The site on this DUF1801 domain-containing protein, from the Terrabacteria group, poses a problem of mixed chemistry. Tyrosines and other bulky side chains lie among acidic, basic and hydroxyl groups on helices, strands and loops, so a binder must cover nonpolar surface without leaving buried polar groups unpaired. The binder here is a nanobody (VHH). All structures and outcomes come from computational prediction, and none is measured in the laboratory.

Target sequence: MADLESVEARIWELLEPYREELEEATIYGMPSLRWPGSGSHDYFAAVQRSARKVSLYAIAVDTWPETLQPSSARFQSTRTGKATFSFPSLDDELASELEEFLRRLYVLYREHHSSATT

Starting nanobody: QVQLQESGGGLVQPGGSLRLSCAASGSISDIFQQGWYRQPPGKQREWVATIMDDDNTFYADSVKGRFAISRDNAKNTVYLQMNDLKPEDTAVYYCNADEGFEESWGQGTQVTVSS

Predicted complex (target, then binder):
């Protein structure tokens, strides 16, 4: 069985670059990153470790589903809900794809919130 | 566009139970998370419970173990089962739904816990 603490830590490592512009917050008691000054429901990412998996909630993917299209079928299958990605494990290939996906998603998320705040 | 309608509020004695319902209509396929908030008299609205699109549930500390959120997708309805009610649970209860970055809110239903 994969070490879910390590999976969670790896996902936060991939999210680290976004802390430069995003603020740390919580949503429903989960740690999250969101655009400064936005409502708690406008988070970029929230992470929840459970007994069998680590969940990444990335609500922007529902708004911009094209951000997932370049990813492999294997990575796309980690999406288990409209905004939910499930990782019972996270090998280097999936982590690399997650990193690229987050980068694509962040471009649109940042653009959306920068336009709204300026 | 999603419309939300709460029901099930009322007057109940301490230690009693109520079940709130939140029926959703309209663009319901766009919903990815739903929840309940409450506004006690003279206080700011506070979060109570949420159910995510993967059925993970989350609760405010003040209601853990007493309240349970659930969803019936066939009826497009989210429920809040409230057990062991206390006077401090008195509030207007609002359901909400998130659709990407947009939120929809119901009109609220009054819950009063009084002897």
């Amino acid at each position: 069985m994969a070490d879910l603490e390590s999976v969670e830590a790896r996902i936060w490592e991939l999210l680290e670059p976004y802390r430069e512009e995003l603020e740390e917050a919580t949503i429903y008691g989960m740690p999250s990153l969101r655009w400064p000054g936005s409502g708690s429901h406008d988070y970029f990412a929230a992470v929840q470790r459970s007994a069998r998996k680590v969940s990444l909630y990335a609500i922007a993917v529902d708004t911009w589903p094209e951000t997932l299209q370049p990813s492999s079928a294997r990575f796309q299958s980690t999406r288990t809900g409209k905004a939910t990605f499930s990782f019972p494990s996270l090998d280097d290939e999936l982590a690399s794809e997650l990193e690229e996906f987050l980068r694509r998603l962040y471009v649109l998320y940042r653009e959306h919130h920068s336009s709204a705040t300026t | 566009q999603v419309q939300l309608q709460e029901s099930g509020g009322g007057l109940v004695q301490p230690g009693g139970s109520l079940r709130l319902s939140c029926a959703a209509s309209g663009s319901i396929s766009d919903i990815f998370q739903q929840g309940w908030y409450r506004q006690p008299p003279g206080k700011q609205r506070e979060w109570v419970a949420t159910i995510m699109d993967d059925d993970n549930t989350f609760y405010a500390d003040s209601v853990k173990g007493r309240f349970a959120i659930s969803r019936d997708n066939a009826k497009n309805t989210v429920y809040l089962q409230m057990n062991d009610l206390k006077p401090e649970d008195t509030a207007v209860y609002y359901c909400n739904a998130d659709e990407g970055f947009e939120e929809s809110w119901g009109q609220g239903t009054q819950v009063t816990v009084s002897s």

Numbering is sequential along each chain and follows no antibody scheme. Target residues are labelled as such, and all others belong to the nanobody. Each mutant is made from the running best, initially the starting nanobody, and its mutations are carried forward only if it ranks higher.

## Mutant 1: D98E

D98 in CDR3 hydrogen-bonds to target Y28 and H41 and rests against the histidine. With D98E, the design ranks about the same. Glutamate keeps these contacts, suggesting room for an extra methylene but no benefit from it.

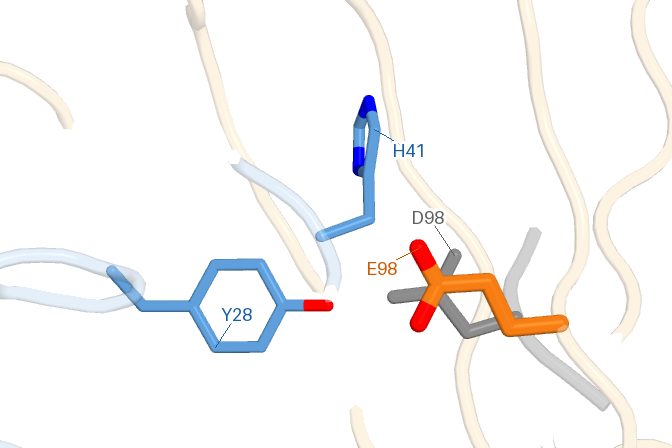
D98E near target Y28 and H41, with the old side chain gray, the new one orange and target residues blue. Here and below, any dashes link polar atoms that lie close in one sampled model; the text counts only contacts that most of the models share.

## Mutant 2: Q33N and D98K

Q33N shortens a CDR1 amide that hydrogen-bonds to target Y28 and Y43, while D98K reverses the charge beside target Y28 and H41. The mutant is expected to be a stronger binder and becomes the running best. N33 retains the bond to target Y28. K98 reaches the backbone of target H41 and lies along target I59, and the G100 backbone gains a bond to target D62. Lysine's reach may help, but neither mutation is tested alone.

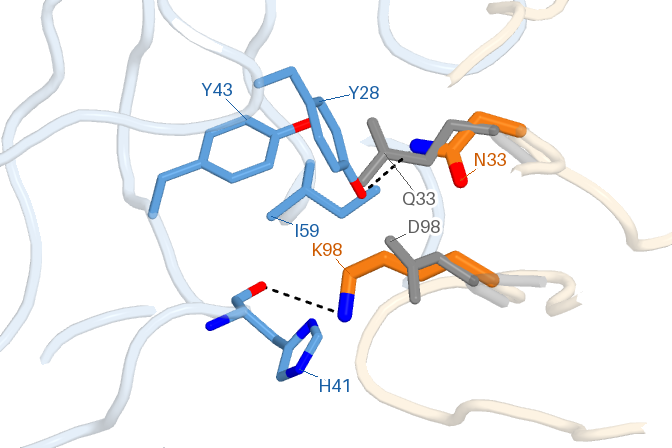
Q33N and D98K among target Y28, H41, Y43 and I59.

## Mutant 3: I31F

I31F enlarges a CDR1 residue that only grazes target K82. The ranking is essentially unchanged. Although neighbouring F32 gains contact with target Y43, F31 remains peripheral, which probably explains the tolerance.

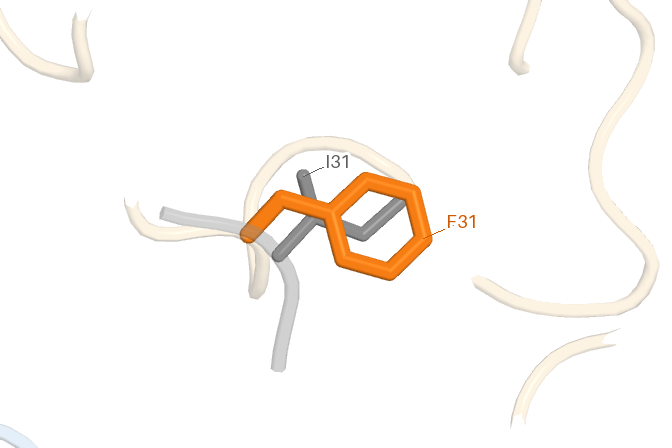
Close-up of I31F, with no target residue near enough to draw.

## Mutant 4: F32Y

F32Y adds a hydroxyl to the CDR1 ring that sits against target I59, K82 and A83. This mutant ranks level with the running best. Y32 hydrogen-bonds to target Y43 but leaves target K82, and N56 gains a bond to target Q48. The new bonds may only repay the cost of removing water from these groups.

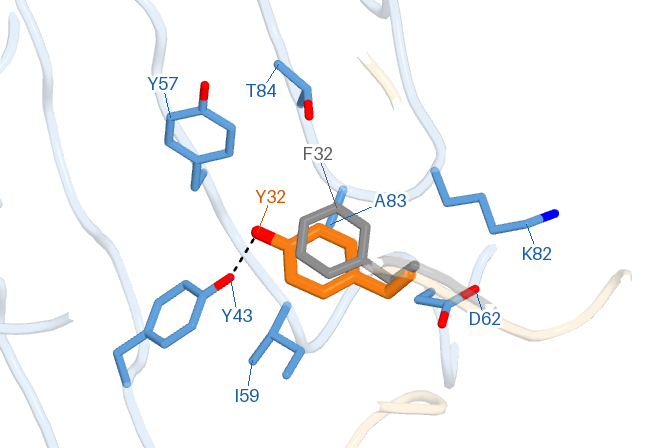
F32Y with target Y43, I59, K82 and A83 among its neighbours.

## Mutant 5: S29A

S29A removes the hydroxyl from a CDR1 residue whose backbone hydrogen-bonds to target K82. Predicted binding stays about the same. The bond persists, as is reasonable for a main-chain interaction.

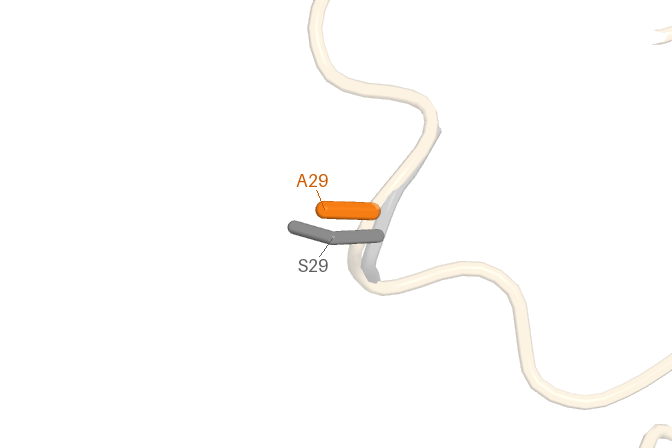
S29A, with no target residue in drawing range.

## Mutant 6: N33L and F101A

N33L replaces the amide bonded to target Y28. F101A removes a CDR3 ring nestled among target I59, A60, T63, W64, Y109 and H112. Together they rank far lower. L33 touches target Y28 without a hydrogen bond, A101 makes no lasting contact, and M52 loses target Y28, although D30 gains a salt bridge to target K82. Emptying the largely nonpolar pocket is a likely cause, but N33L may contribute.

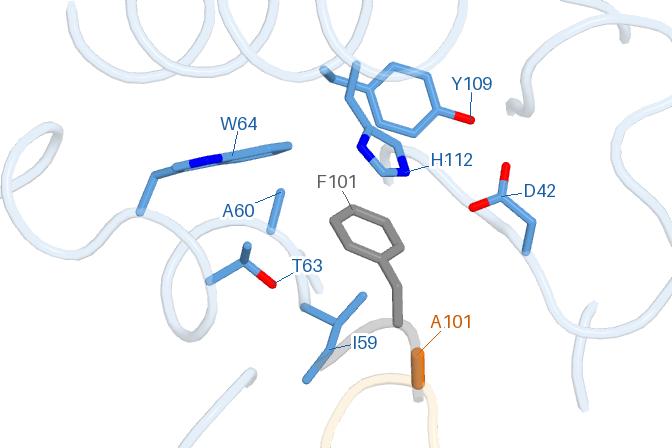
F101A beside target I59, A60, T63, W64, Y109 and H112.

## Mutant 7: M52V and F58K

M52V and F58K alter CDR2 residues that both lean on target Y28 and Y57, with F58 also meeting target M30 and Q48. The result is expected to be a much weaker binder. Its placement on the target is too uncertain to assign contacts, so they cannot explain the drop or apportion it between the mutations.

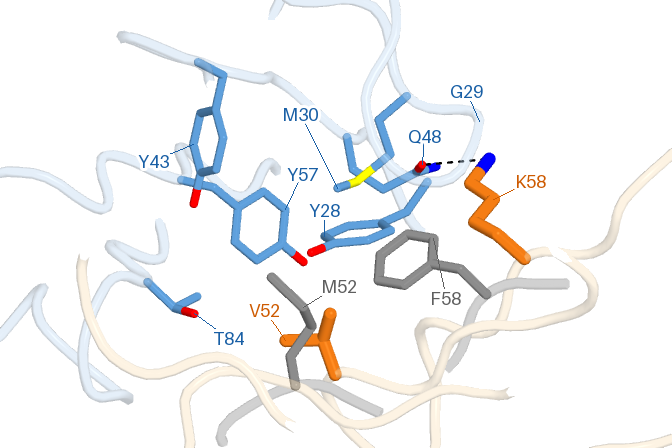
M52V and F58K with target Y28, M30, Q48 and Y57.

## Mutant 8: S29K

S29K puts a positive charge on the residue that holds target K82 through its backbone. The design ranks much as before. The bond survives, and the lysine side chain presumably stays far enough from the target's to avoid repulsion.

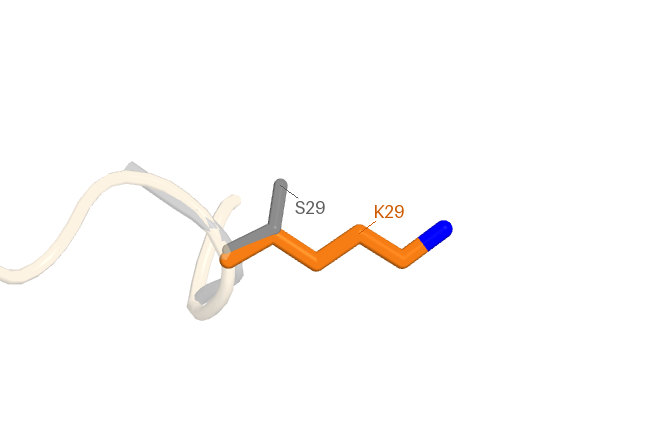
S29K, without a target residue close enough to show.

## Mutant 9: F32W

F32W enlarges the ring in contact with target I59, K82 and A83. This mutant ranks lower. W32 keeps those partners and adds target Y43, but K98 trades its bond to the target H41 backbone for one to target Y28, and F101 loses target A60. The indole may crowd CDR3 out of its preferred position.

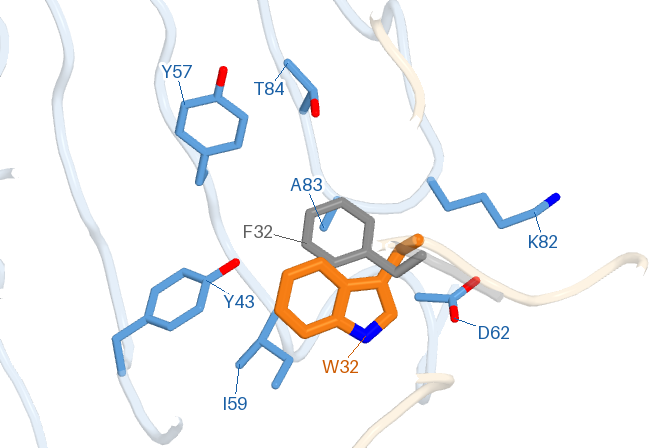
F32W alongside target Y43, I59, K82 and A83.

## Mutant 10: S29W and M52L

S29W adds bulk where the backbone bonds to target K82, and M52L puts a branched chain against target Y28 and Y57. A weaker binder is expected. Both positions keep their partners and N56 gains a bond to target Q48, so the contacts do not account for the loss. The tolerance of position 29 to alanine and lysine points tentatively to leucine's shape.

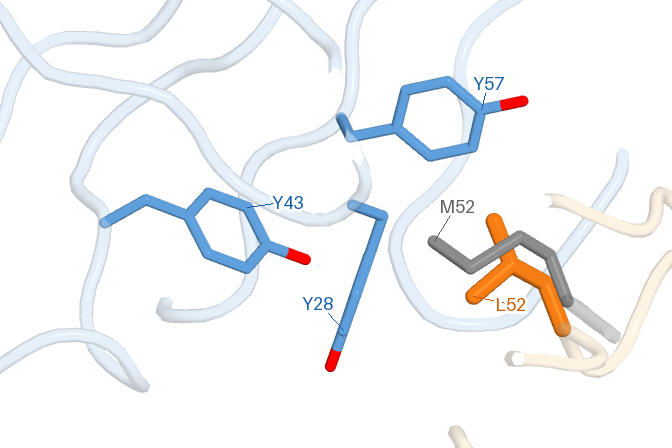
M52L next to target Y28, Y43 and Y57.

## Mutant 11: D30T and F101Y

D30T changes a CDR1 residue that skims target D62 and K82, while F101Y adds a hydroxyl in the pocket around target W64. The ranking hardly moves. T30 stays marginal. Y101 keeps target I59 and A60 and bonds to the backbone of target Y43, perhaps offsetting its lost contact with the rest of the pocket.

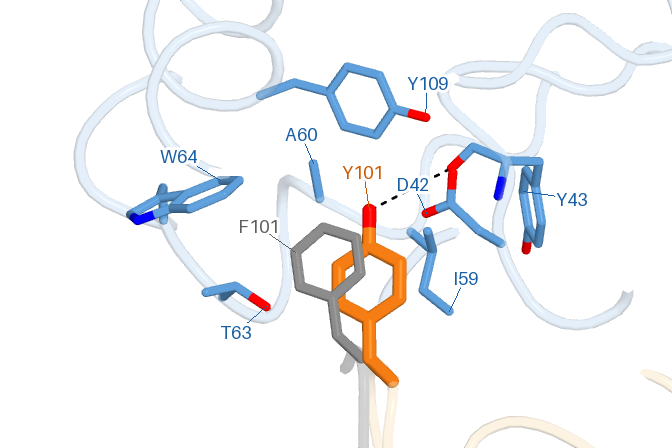
F101Y with surrounding target residues including Y43, I59, A60 and W64.

## Mutant 12: F58N and E99R

F58N replaces the ring touching target Y28, M30, Q48 and Y57, and E99R reverses a CDR3 charge at the edge of target D62. The pair ranks higher and is carried forward. N58 hydrogen-bonds to target Q48, while R99 still only brushes target D62. N33 switches its bond from target Y28 to target Y43, F32 gains target D62, and framework W47 gains target G29. Either the new polar pairing or a better charge match could be responsible.

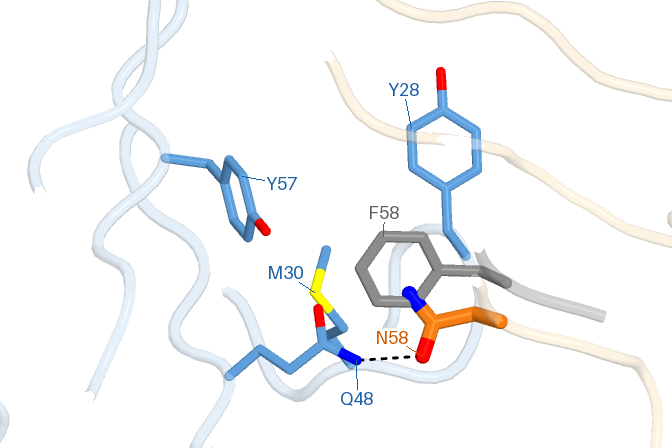
F58N facing target Y28, M30, Q48 and Y57.

## Mutant 13: G100A

G100A adds a methyl to the CDR3 glycine whose backbone bonds to target D62. Little change in binding is predicted. A100 exchanges that bond for contact with target I59, and K98 gains contact with target H41. However, F101 loses target I59 and A60, and E103 loses its bond to target H41, so gains and losses may cancel.

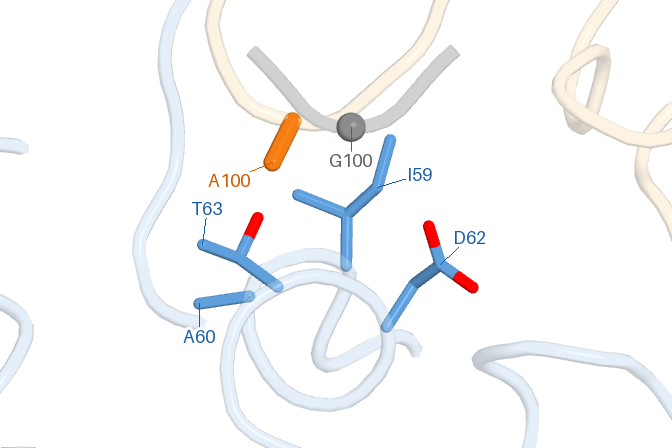
G100A near target I59, A60, D62 and T63.

## Mutant 14: N56D and F101D

N56D charges a CDR2 residue bonded to target Q48, S55 and Y57, and F101D puts an acid in place of the ring beside target W64. The mutant ranks far below the running best. D56 forms a salt bridge with target K53, but D101 finds no stable partner. D54 loses its bonds to target S55 and Y57, as does N33 to target Y43. Both the vacated pocket and the disturbed polar network are plausible causes.

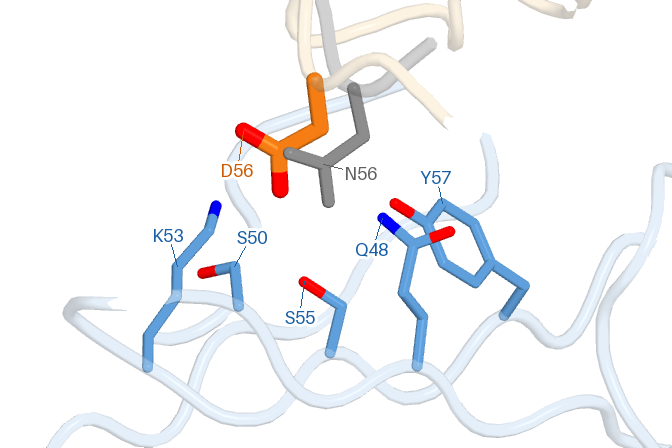
N56D among target Q48, K53, S55 and Y57.

## Mutant 15: F32A

F32A trims to a methyl the side chain now touching target I59, D62, K82 and A83. The mutant is expected to be a stronger binder and becomes the running best. A32 makes only glancing contact with the same residues, so no added interaction explains the gain. Relief of crowding would fit the earlier results, in which tyrosine is neutral and tryptophan ranks lower.

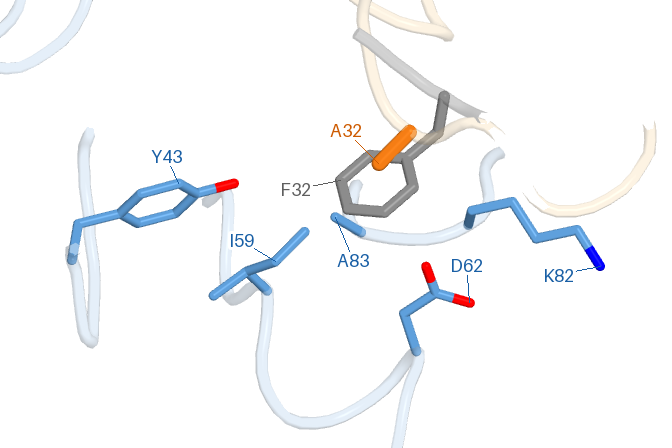
F32A beside target I59, D62, K82 and A83.

## Mutant 16: N56S

N56S shortens a residue that lies against target Q48 and bonds to target S55 and Y57. Its rank is similar to that of the running best. S56 merely grazes target Y57, D54 loses its bond to target S55, and D53 gains contact with target K82. The asparagine's hydrogen bonds therefore appear dispensable.

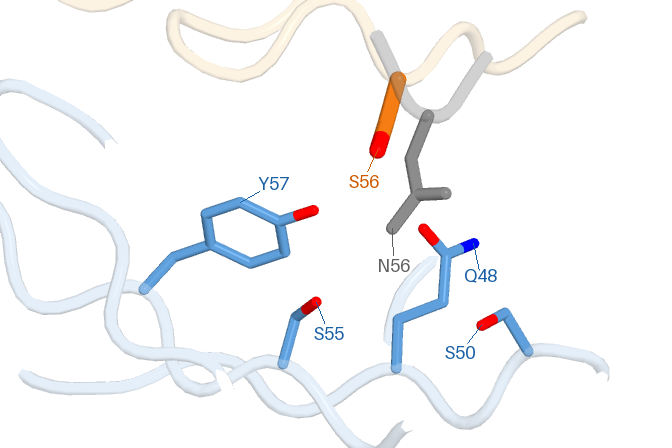
N56S with target Q48, S50, S55 and Y57.

## Mutant 17: F101G

F101G deletes the side chain held by target I59, A60, T63, W64, Y109 and H112. The design ranks lower. Only a faint contact with target T63 remains. This single mutation supports a role for the ring in filling the pocket, although glycine may also loosen the loop.

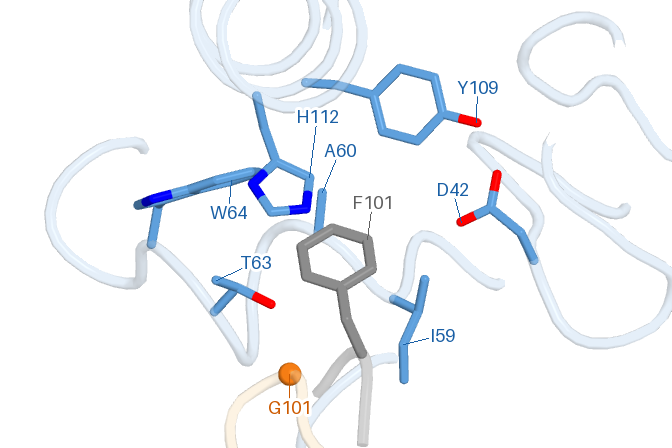
F101G amid target I59, T63, W64, Y109 and H112.

## Mutant 18: N56D and F101R

N56D changes the amide beside target Q48, S55 and Y57, and F101R replaces the ring at target W64 with a cation. A far weaker binder is expected. D56 still bonds to target Y57. R101 forms a salt bridge with target D42, touches target T63 and bonds to target H113, but abandons most of the pocket. D53 gains target K82, whereas M52 loses target M30 and D54 loses contacts with target S55 and Y57. Polar links may substitute poorly for the ring, though N56D could share the blame.

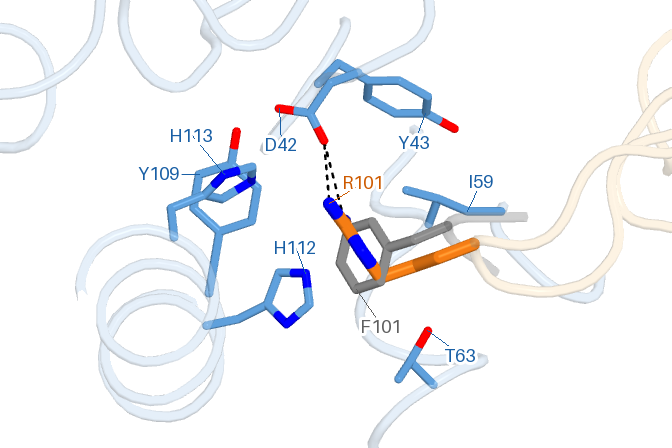
F101R near target D42, T63, Y109 and H113.

## Mutant 19: M52F

M52F places a ring where methionine meets target Y28, M30 and Y57. The mutant ranks higher and is kept. F52 retains the tyrosines but not target M30. Nearby, D54 gains a bond to target T80 and loses one to target S55, while D53 settles against target K82 and gives up bonds to target A83 and T84. A flat, rigid ring may suit the tyrosines better than an aliphatic chain, though the shift in CDR2 contacts could also matter.

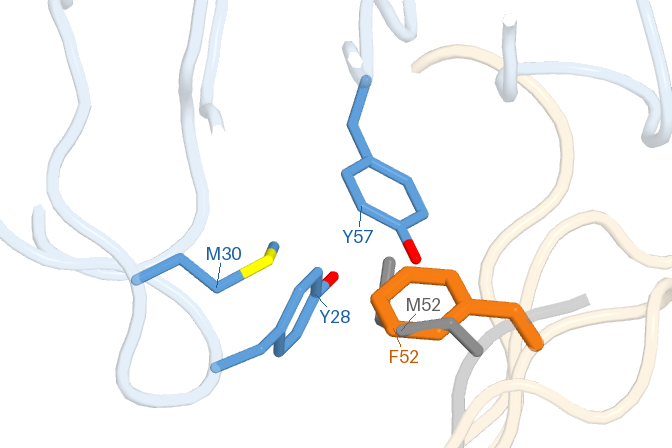
M52F against target Y28, M30 and Y57.

## What the target favors

The best design overall is mutant 19, which carries F32A, Q33N, M52F, F58N, D98K and E99R. It ranks far higher than the start, and its interface is predicted with confidence.

Final sequence: QVQLQESGGGLVQPGGSLRLSCAASGSISDIANQGWYRQPPGKQREWVATIFDDDNTNYADSVKGRFAISRDNAKNTVYLQMNDLKPEDTAVYYCNAKRGFEESWGQGTQVTVSS

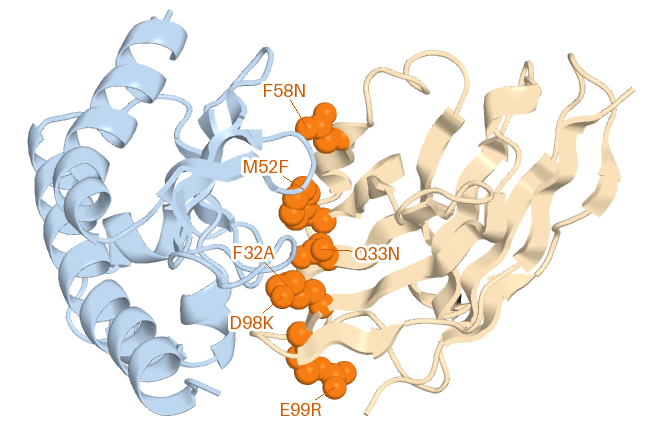
The final complex, with the target pale blue, the nanobody pale orange and side chains that differ from the start as orange spheres.

The predictions favor aromatic anchors at positions 101 and 52. F101 fills the pocket formed by target I59, A60, T63, W64, Y109 and H112, where tyrosine is also tolerated alongside D30T. F52 meets target Y28 and Y57, while N33, W47 and T50 help enclose target Y28.

Polar contacts surround these anchors. Y37, K98 and E103 hydrogen-bond to target H41, the G100 backbone bonds to target D62, and D53 and D54 engage the target loop from T80 to K82. N33 with K98, and N58 with R99, are favored as pairs, with their individual shares unresolved. Positions 29 and 31 appear permissive, and position 56 accepts serine.

The predictions also favor a small residue at 32 and argue against tryptophan there. They disfavor small or charged residues at 101, although only glycine is tested alone. Valine or leucine at 52, leucine at 33, lysine at 58, tryptophan at 29 and aspartate at 56 appear only in lower-ranking double mutants, so the case for avoiding each is less certain.